The target was a mammalian 5-hydroxyisourate hydrolase, an enzyme of uric acid breakdown. The site on it consisted mostly of strands and the loops around them, with a small contribution from a helix.

Target sequence: MESGSSPLTTHVLDTTSGLPAGGLGLHLSQLTGLGQQWTELKKSHTDMDGRCPGLLKPGQLQPGTYKLSFDTEGYWKKRGQESFYPYIEVVFTITNESQKFHVPLLLSPWSYTTYRGS

Starting antibody Fv: VH: QVQLQQSGPRLVRPSQTLSLTCAISGDSGEGAVLIDSWIRQSPSRGLEWLGRTYYIGLWNDDYAVSVKSRITVNPDTSRNQFTLQLNSVTPEDTALYYCARLRIDLEDFSKRKTYWGQGTLVTVSS VL: QSALTQPASVSGSPGQSITISCTGTSSDVGLGDYVSWYQQHPDKAPKVLLYEVSRRESGVSSRFSGSKSGNTASLTISGLQAEDQADYHCSSLRNGTEYVFGGGTKLTVL

Folding the sequences together gives this model.
């Protein structure tokens, strides 16, 4: 029984290299204030595996609308690339906080894809 | 067991189009990002990456600068194949050609593996 | 002329460790972590050993390890075995869009 795992995770693949996107800046926000304001919950970077451990700790997930924001301009600039996207935002709603949610990102300078993983 | 089986001509005349096919068995591609590439090898140039095709919401292609004006890599998902077309070949295009598939699991990007075809020696001469 | 420079050959005895270097420019090697290593036995396709400088592809022995310092990446094979006799290639991602290879290194196990 895995009791210490994060309830909300992401994983980023850099599709131009076929590698996990390490060192990608990101932050997680939750919609608060009667649905009118984004409150930042976590600001971090992906690790060398393209993951962000500790995005939320066990038990911290609440029902609500969340946003993952990725600093893609910073990522591509370090690699000498221009990105069409200065940043990427993925907005989603969680209604059952007892579940675990995986929100991966496939990333290139000119496109991105996200989906709800397992 | 994933297998890549190459087919195509072994002799091509200068100025013609070189066409090779890579057929994949044992991998439907479900649950994965598939990056399908062509690489060639010659004594004078060693290994050369030529180009790739892959799907992430839409089809994407990248080609080596040295061949970009002459190359096309085409997916054929209905036959689980992808092809190389290299136009206007010269004797400098004589090489052993490989196809390769990089399979990356959509649930865990660290689960990845590259599979290679058997190689096709293509001679370009008159 | 290869984009990445490798020694033409290296040799070692069974049980020893050997290192193969791969040197390029800061843009090809130094700034990013895009170096991959391939093993190729005679008349066989290349096999990916390492990607992202030091990460092993599935099924690759822990005897193969990789590192990078400055503009030089290194493949180390510990506990050398006769089956390790092969050609070894490095590659990297140039300008974010194009893979480039080294000239290859022939490893002889004496």
């Amino acid at each position: 029984m895995e009791s210490g795992s994060s309830p909300l995770t992401t994983h980023v693949l850099d599709t131009t290299s076929g590698l996990p996107a390490g060192g990608l800046g990101l932050h997680l926000s939750q919609l608060t204030g009667l649905g009118q304001q984004w409150t930042e919950l976590k600001k971090s970077h992906t690790d060398m595996d393209g993951r962000c451990p500790g995005l939320l700790k066990p038990g911290q997930l609440q029902p609500g609308t969340y946003k993952l924001s990725f600093d893609t301009e910073g990522y591509w600039k370090k690699r000498g690339q221009e990105s069409f996207y200065p940043y990427i935002e993925v907005v989603f709603t969680i209604t059952n906080e007892s579940q675990k949610f995986h929100v991966p990102l496939l990333l290139s300078p000119w496109s991105y894809t996200t989906y709800r993983g397992s | 067991q994933v297998q890549l089986q190459q087919s195509g001509p072994r002799l091509v005349r200068p100025s013609q189009t070189l066409s090779l096919t890579c057929a994949i068995s044992g991998d439907s591609g479900e649950g994965a990002v598939l990056i399908d590439s062509w690489i060639r090898q010659s004594p004078s140039r060693g290994l050369e990456w030529l180009g790739r095709t892959y799907y992430i919401g839409l089809w994407n292609d990248d080609y080596a600068v040295s061949v970009k004006s002459r190359i096309t890599v085409n997916p054929d998902t209905s036959r689980n194949q992808f092809t190389l077309q290299l136009n206007s070949v010269t004797p400098e295009d004589t090489a052993l050609y490989y196809c390769a598939r990089l399979r990356i699991d959509l649930e865990d990007f660290s689960k990845r593996k590259t599979y290679w075809g058997q190689g096709t020696l293509v001679t370009v001469s008159s | 002329q290869s984009a990445l420079t490798q020694p033409a050959s290296v040799s070692g005895s069974p049980g020893q460790s050997i290192t193969i270097s791969c040197t390029g420019t800061s843009s090809d090697v130094g700034l990013g972590d895009y170096v991959s290593w391939y093993q190729q036995h005679p008349d066989k396709a290349p096999k990916v050993l390492l990607y992202e400088v030091s990460r092993r592809e599935s099924g690759v022995s822990s005897r193969f390890s990789g590192s990078k310092s400055g503009n030089t990446a290194s493949l180390t094979i510990s506990g050398l075995q006769a089956e390790d006799q092969a050609d070894y290639h490095c590659s990297s991602l140039r300008n974010g869009t194009e893979y480039v290879f080294g000239g290859g290194t022939k490893l002889t196990v004496l």

All structures here were computer models, and effects on binding were predicted from them, not measured. Antibody residues are marked HC (heavy chain) or LC (light chain) and numbered sequentially along each chain; unmarked residues belong to the target.

At the start, HC Phe109 in CDR-H3 lay on a largely hydrophobic patch formed by His11, Val12, Leu13, Pro104 and Leu106. Both chains hydrogen-bonded to the backbone of the Thr16 to Gly18 stretch, and salt bridges reached Asp49 and Arg51. This design was the initial running best, and each mutant was built on and compared with the running best at that point.

The first mutant combined HC Asp108Glu with HC Phe109His and scored far below the start. It lengthened the acid paired with Arg51 and put a smaller, more polar ring where the phenylalanine had been. No reliable complex emerged, and either change could have been responsible.

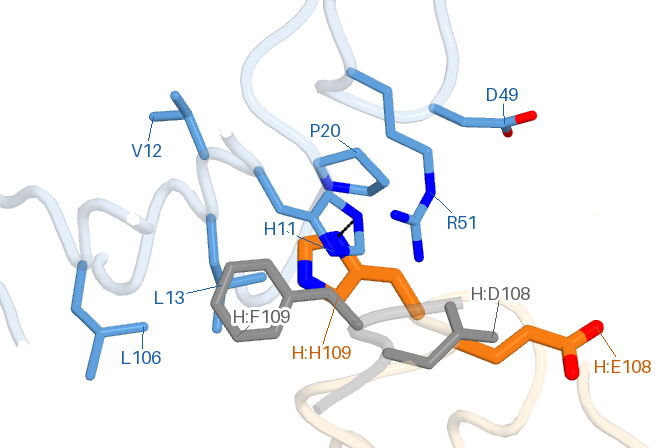
HC Asp108Glu and HC Phe109His near His11, Leu13, Arg51 and Leu106, with old side chains gray, new ones orange and target residues blue. These views use one predicted model apiece and draw its polar contacts as dashes; some don't hold up in repeat predictions, and the text doesn't count them.

HC Asp108Ser, on its own, was predicted to weaken binding. The mutant's placement was uncertain, but a short, neutral serine cannot form the salt bridge that aspartate made with Arg51, which probably explained the drop.

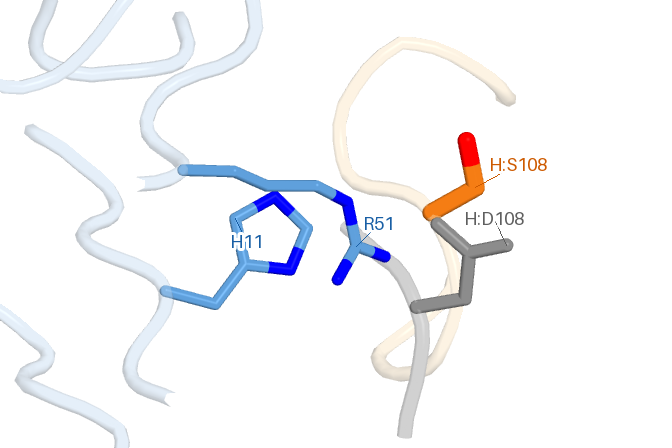
HC Asp108Ser beside His11 and Arg51.

In CDR-L2, LC Arg55Tyr scored below the running best. The arginine had formed a salt bridge with Asp49 and a hydrogen bond to the Met48 backbone. The tyrosine could not be placed with confidence, though losing the positive charge opposite Asp49 was a plausible cause.

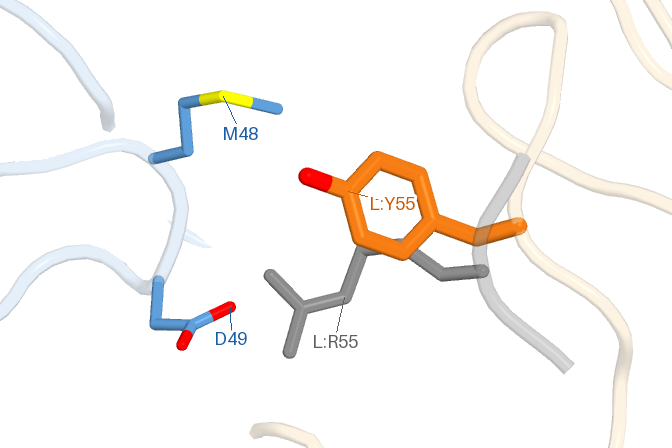
LC Arg55Tyr with Met48 and Asp49.

Pairing HC Ile35Leu with LC Tyr99Ile left predicted binding about the same. At HC 35 in CDR-H1, both side chains only grazed Thr15 and Gly18. In CDR-L3, the tyrosine's hydrogen bond to the Ser17 backbone disappeared and isoleucine found no lasting contact, yet the pair showed no net cost.

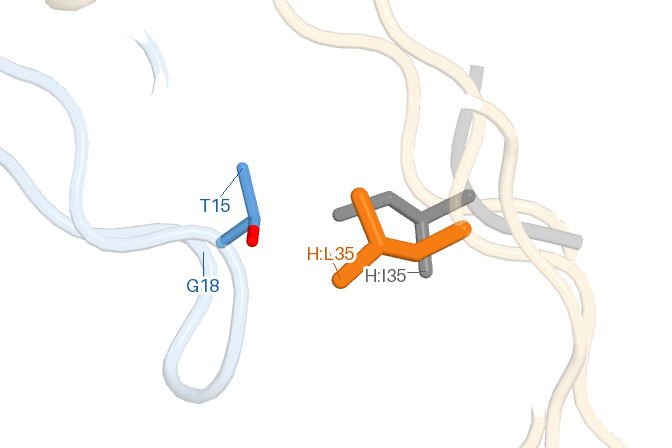
HC Ile35Leu near Thr15 and Gly18.

A mutant carrying HC Arg52Lys and HC Ile104Phe scored below the running best. The CDR-H2 arginine had hydrogen-bonded to the Thr16 backbone, while the CDR-H3 isoleucine rested against Leu13 and Gly18. Lysine's shorter reach or phenylalanine's bulk might have hurt, but the model was too uncertain to say.

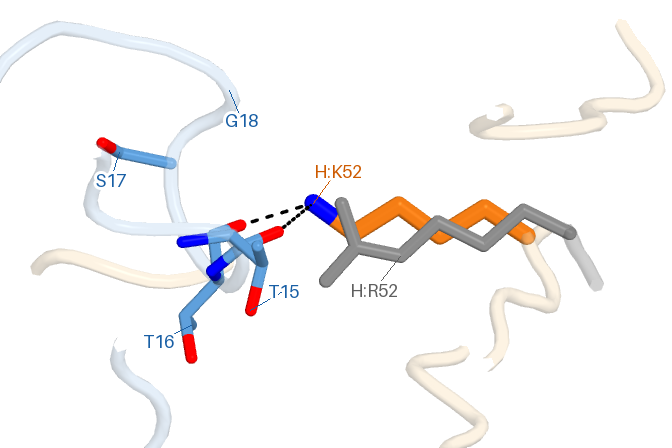
HC Arg52Lys beside the Thr15 to Gly18 stretch.

Weaker binding was predicted for HC Asp108Phe. It gave no trustworthy structure, but like serine it removed the charge facing Arg51. Since a small and a large neutral residue both fell short, the salt bridge seemed to be what mattered.

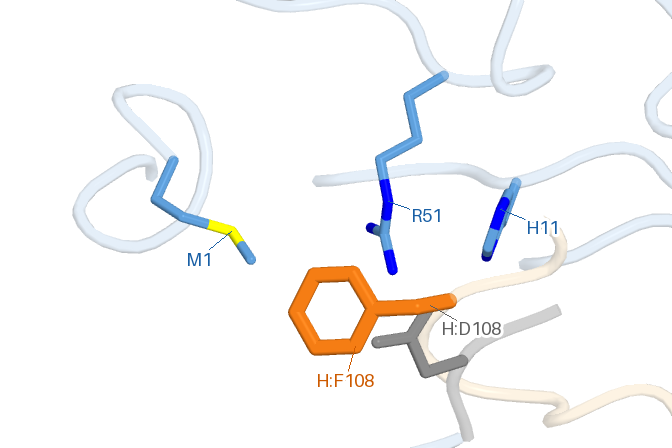
HC Asp108Phe with His11 and Arg51.

LC Tyr99His scored below the running best. Histidine's position was unresolved, and losing the tyrosine's bond to the Ser17 backbone was an incomplete explanation, because the mutant with isoleucine here had lost it too and held level.

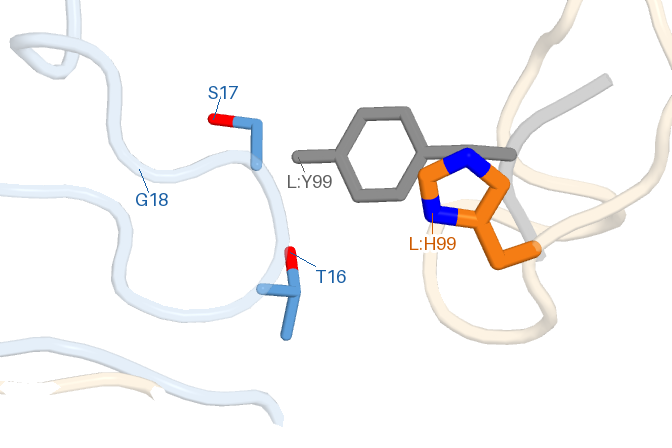
LC Tyr99His near Thr16, Ser17 and Gly18.

HC Ile104Leu was predicted to weaken binding greatly. Leucine matches isoleucine in size and hydrophobicity but branches one carbon farther out. The fit against Leu13 and Gly18 may therefore have depended on exact shape, although there was no dependable model to confirm it.

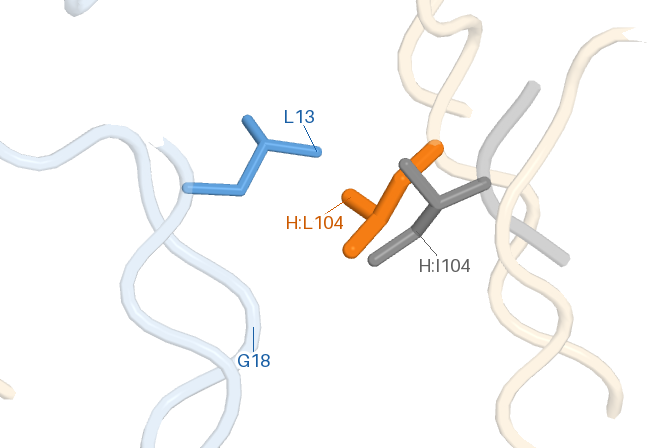
HC Ile104Leu with Leu13 and Gly18.

HC Ser110Thr scored far above the start and became the running best. This CDR-H3 serine had only brushed His11, whereas threonine packed against Asp49. Its added methyl group probably filled space at the interface while the hydroxyl kept the side chain suited to polar surroundings.

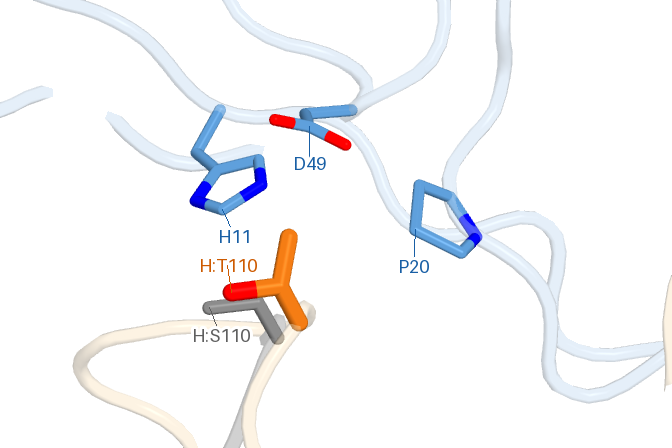
HC Ser110Thr among His11, Pro20 and Asp49.

On that background, HC Arg112Tyr was predicted to strengthen binding greatly, and it too was kept. The CDR-H3 arginine's hydrogen bond to the Gly18 backbone was lost, and tyrosine made no consistent contact, so local contacts did not explain the gain. New hydrogen bonds appeared elsewhere, from the HC Ile56 backbone to Thr113 and from LC Tyr34 to Asp14, suggesting that the antibody had settled a little differently.

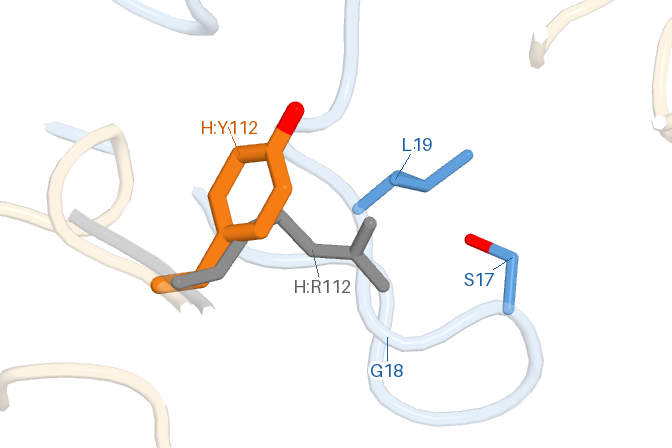
HC Arg112Tyr near Ser17, Gly18 and Leu19.

Together, HC Glu107Ser and LC Leu93Thr scored far below the running best. The CDR-H3 glutamate had lain against Gly117 and Ser118, bonding to the latter's backbone, and the CDR-L3 leucine had covered Thr16 and Ser17. Their replacements merely skimmed His102 and Ser17, respectively, and were probably too short. HC Leu106 also lost its packing against the target's Leu106, although HC Tyr54 gained contact with Thr15.

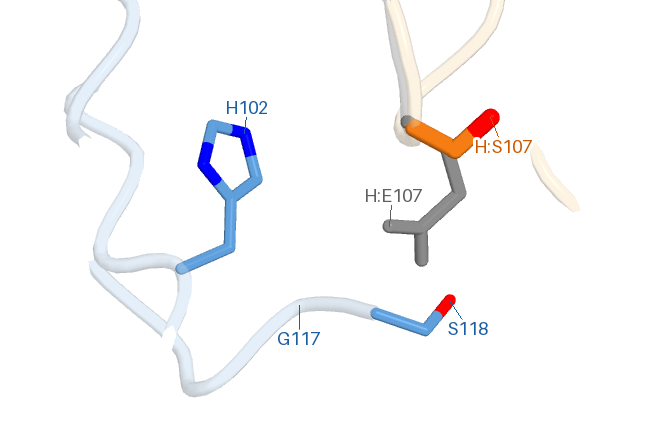
HC Glu107Ser with His102, Gly117 and Ser118.

Much weaker binding was predicted when HC Ile56Val was combined with HC Phe109Met. Valine trimmed a CDR-H2 side chain that had touched Thr15 and Leu106, and methionine replaced the flat ring on the hydrophobic patch with a flexible chain. The complex could not be modelled reliably, but staying hydrophobic at both positions was apparently not enough.

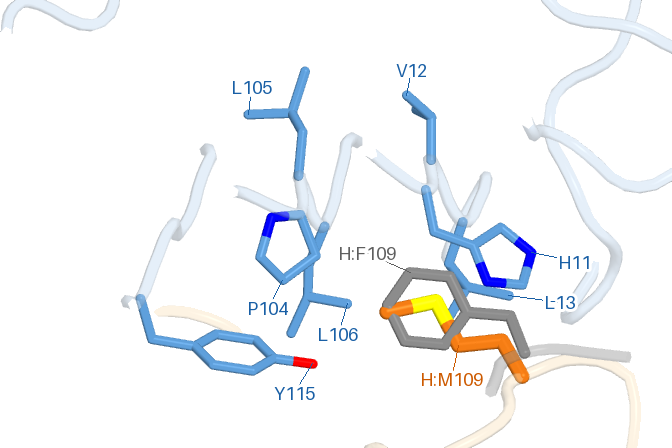
HC Phe109Met among His11, Val12, Leu13, Pro104 and Leu106.

LC Gly32Thr scored about level with the running best and was not carried forward. In CDR-L1, glycine had been at the fringe of Lys78 and Arg79, and threonine scarcely reached Arg79. Shifts elsewhere may have cancelled out: HC Tyr112 gained packing on Leu19, while HC Ile104 lost Gly18 and LC Tyr99 lost its bond to Ser17.

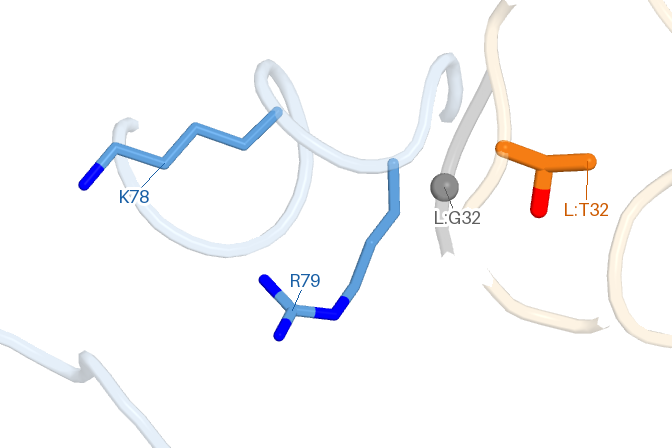
LC Gly32Thr beside Lys78 and Arg79.

The combination of LC Arg55Met and LC Gly96Tyr was predicted to weaken binding sharply. Methionine still touched Met48 but gave up the bond to its backbone and the salt bridge with Asp49. In CDR-L3, tyrosine traded glycine's backbone bond to Gln81 for packing on Thr16, Trp76, Arg79 and Gln81 and a bond to the Arg79 backbone, while LC Tyr34 stopped packing against Arg79. The new contacts did not make up the loss, and the earlier LC Arg55Tyr result suggested that the missing charge contributed.

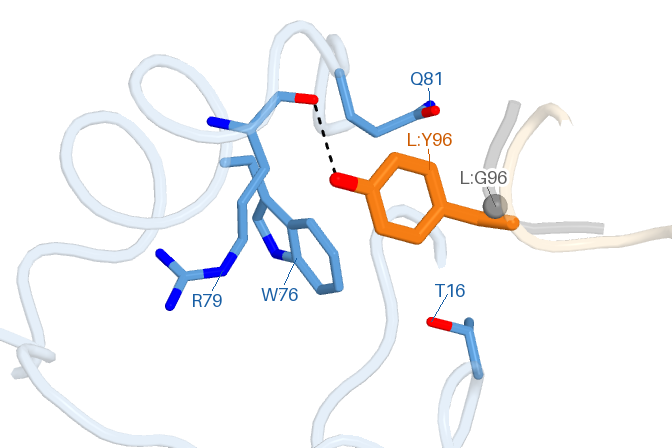
LC Gly96Tyr with Thr16, Trp76, Arg79 and Gln81.

HC Leu102Lys with HC Tyr112Phe scored above the running best and replaced it. Where leucine had simply rested on Gly18, lysine donated a hydrogen bond to its backbone. Phenylalanine, lacking tyrosine's hydroxyl, packed against the hydrophobic Leu19. Either CDR-H3 change could have helped, and neither was tested alone.

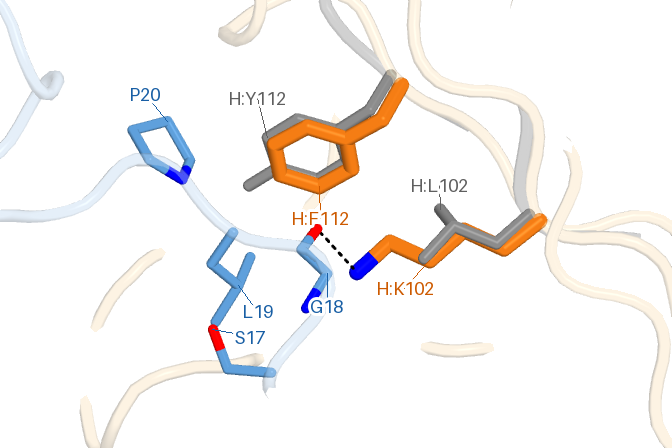
HC Leu102Lys and HC Tyr112Phe along the Ser17 to Pro20 stretch.

A mutant with HC Phe109His and HC Phe112Leu scored far below this new running best. It replaced the phenyl rings on the hydrophobic patch and on Leu19, and yielded no convincing complex. Poorer nonpolar packing was a likely cause, though the two changes could not be separated.

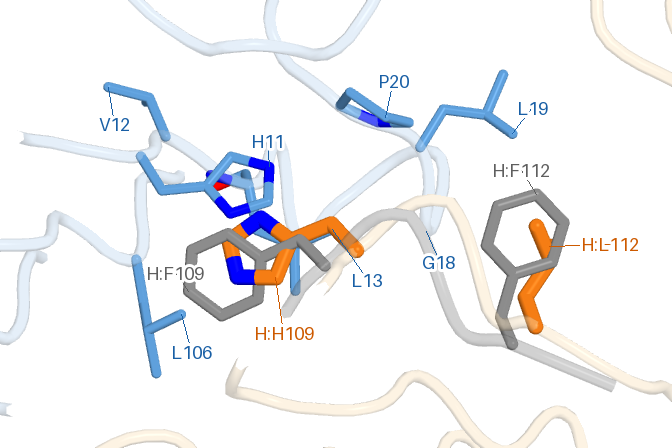
HC Phe109His and HC Phe112Leu near His11, Leu13, Leu19 and Leu106.

HC Phe109Asp alone was predicted to weaken binding greatly. Its own binding geometry was uncertain, but a small, charged side chain would be costly to bury against Val12, Leu13, Pro104 and Leu106. Every mutant that replaced this phenylalanine had scored far lower, consistent with a need for a large nonpolar ring.

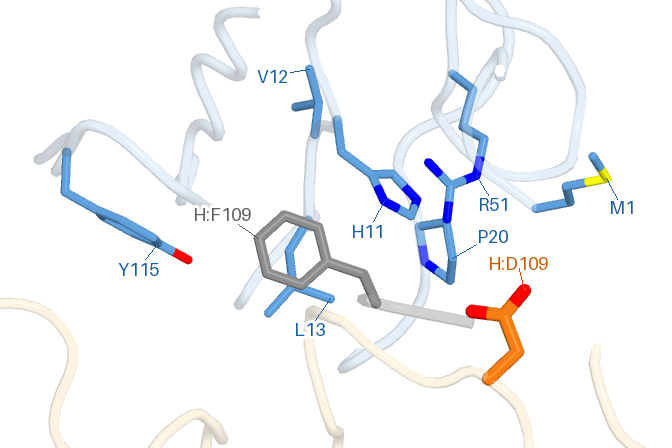
HC Phe109Asp laid onto the earlier design's pose, near His11, Val12, Leu13 and Arg51.

The best design overall carried HC Leu102Lys, HC Ser110Thr and HC Arg112Phe, the last reached by way of tyrosine. It scored far above the start, and its interface was modelled with confidence.

Final sequence: VH: QVQLQQSGPRLVRPSQTLSLTCAISGDSGEGAVLIDSWIRQSPSRGLEWLGRTYYIGLWNDDYAVSVKSRITVNPDTSRNQFTLQLNSVTPEDTALYYCARKRIDLEDFTKFKTYWGQGTLVTVSS VL: QSALTQPASVSGSPGQSITISCTGTSSDVGLGDYVSWYQQHPDKAPKVLLYEVSRRESGVSSRFSGSKSGNTASLTISGLQAEDQADYHCSSLRNGTEYVFGGGTKLTVL

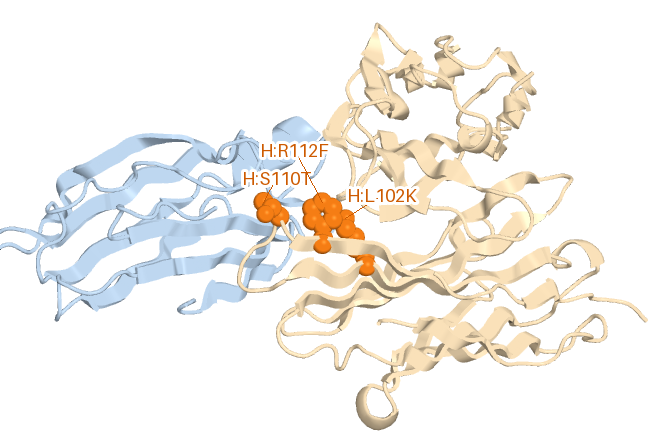
The final complex, with the target pale blue, the antibody pale orange and side chains that differ from the start as orange spheres.

Against this target, the predictions favored a hydrophobic CDR-H3 core: HC Phe109 on the patch around Leu13 and Leu106, with the beta-branched HC Ile104 against Leu13 and Gly18. Beside it they favored complementary charges, HC Asp108 facing Arg51 and LC Arg55 facing Asp49. The largest gains came from threonine at HC 110, next to Asp49, and an aromatic ring instead of arginine at HC 112. The best version paired phenylalanine there, on Leu19, with lysine at HC 102 bonding to the Gly18 backbone.

The predictions argued against putting a charge at HC 109, altering the branching at HC 104, removing either salt bridge or placing histidine at LC 99. Shortening HC Ile56, HC Glu107 or LC Leu93 also looked unfavorable, though only paired changes tested this. The changes tried at the fringe positions HC 35 and LC 32 brought no predicted gain, and a bulky ring at LC 96 did not compensate in a mutant that had lost the charge facing Asp49.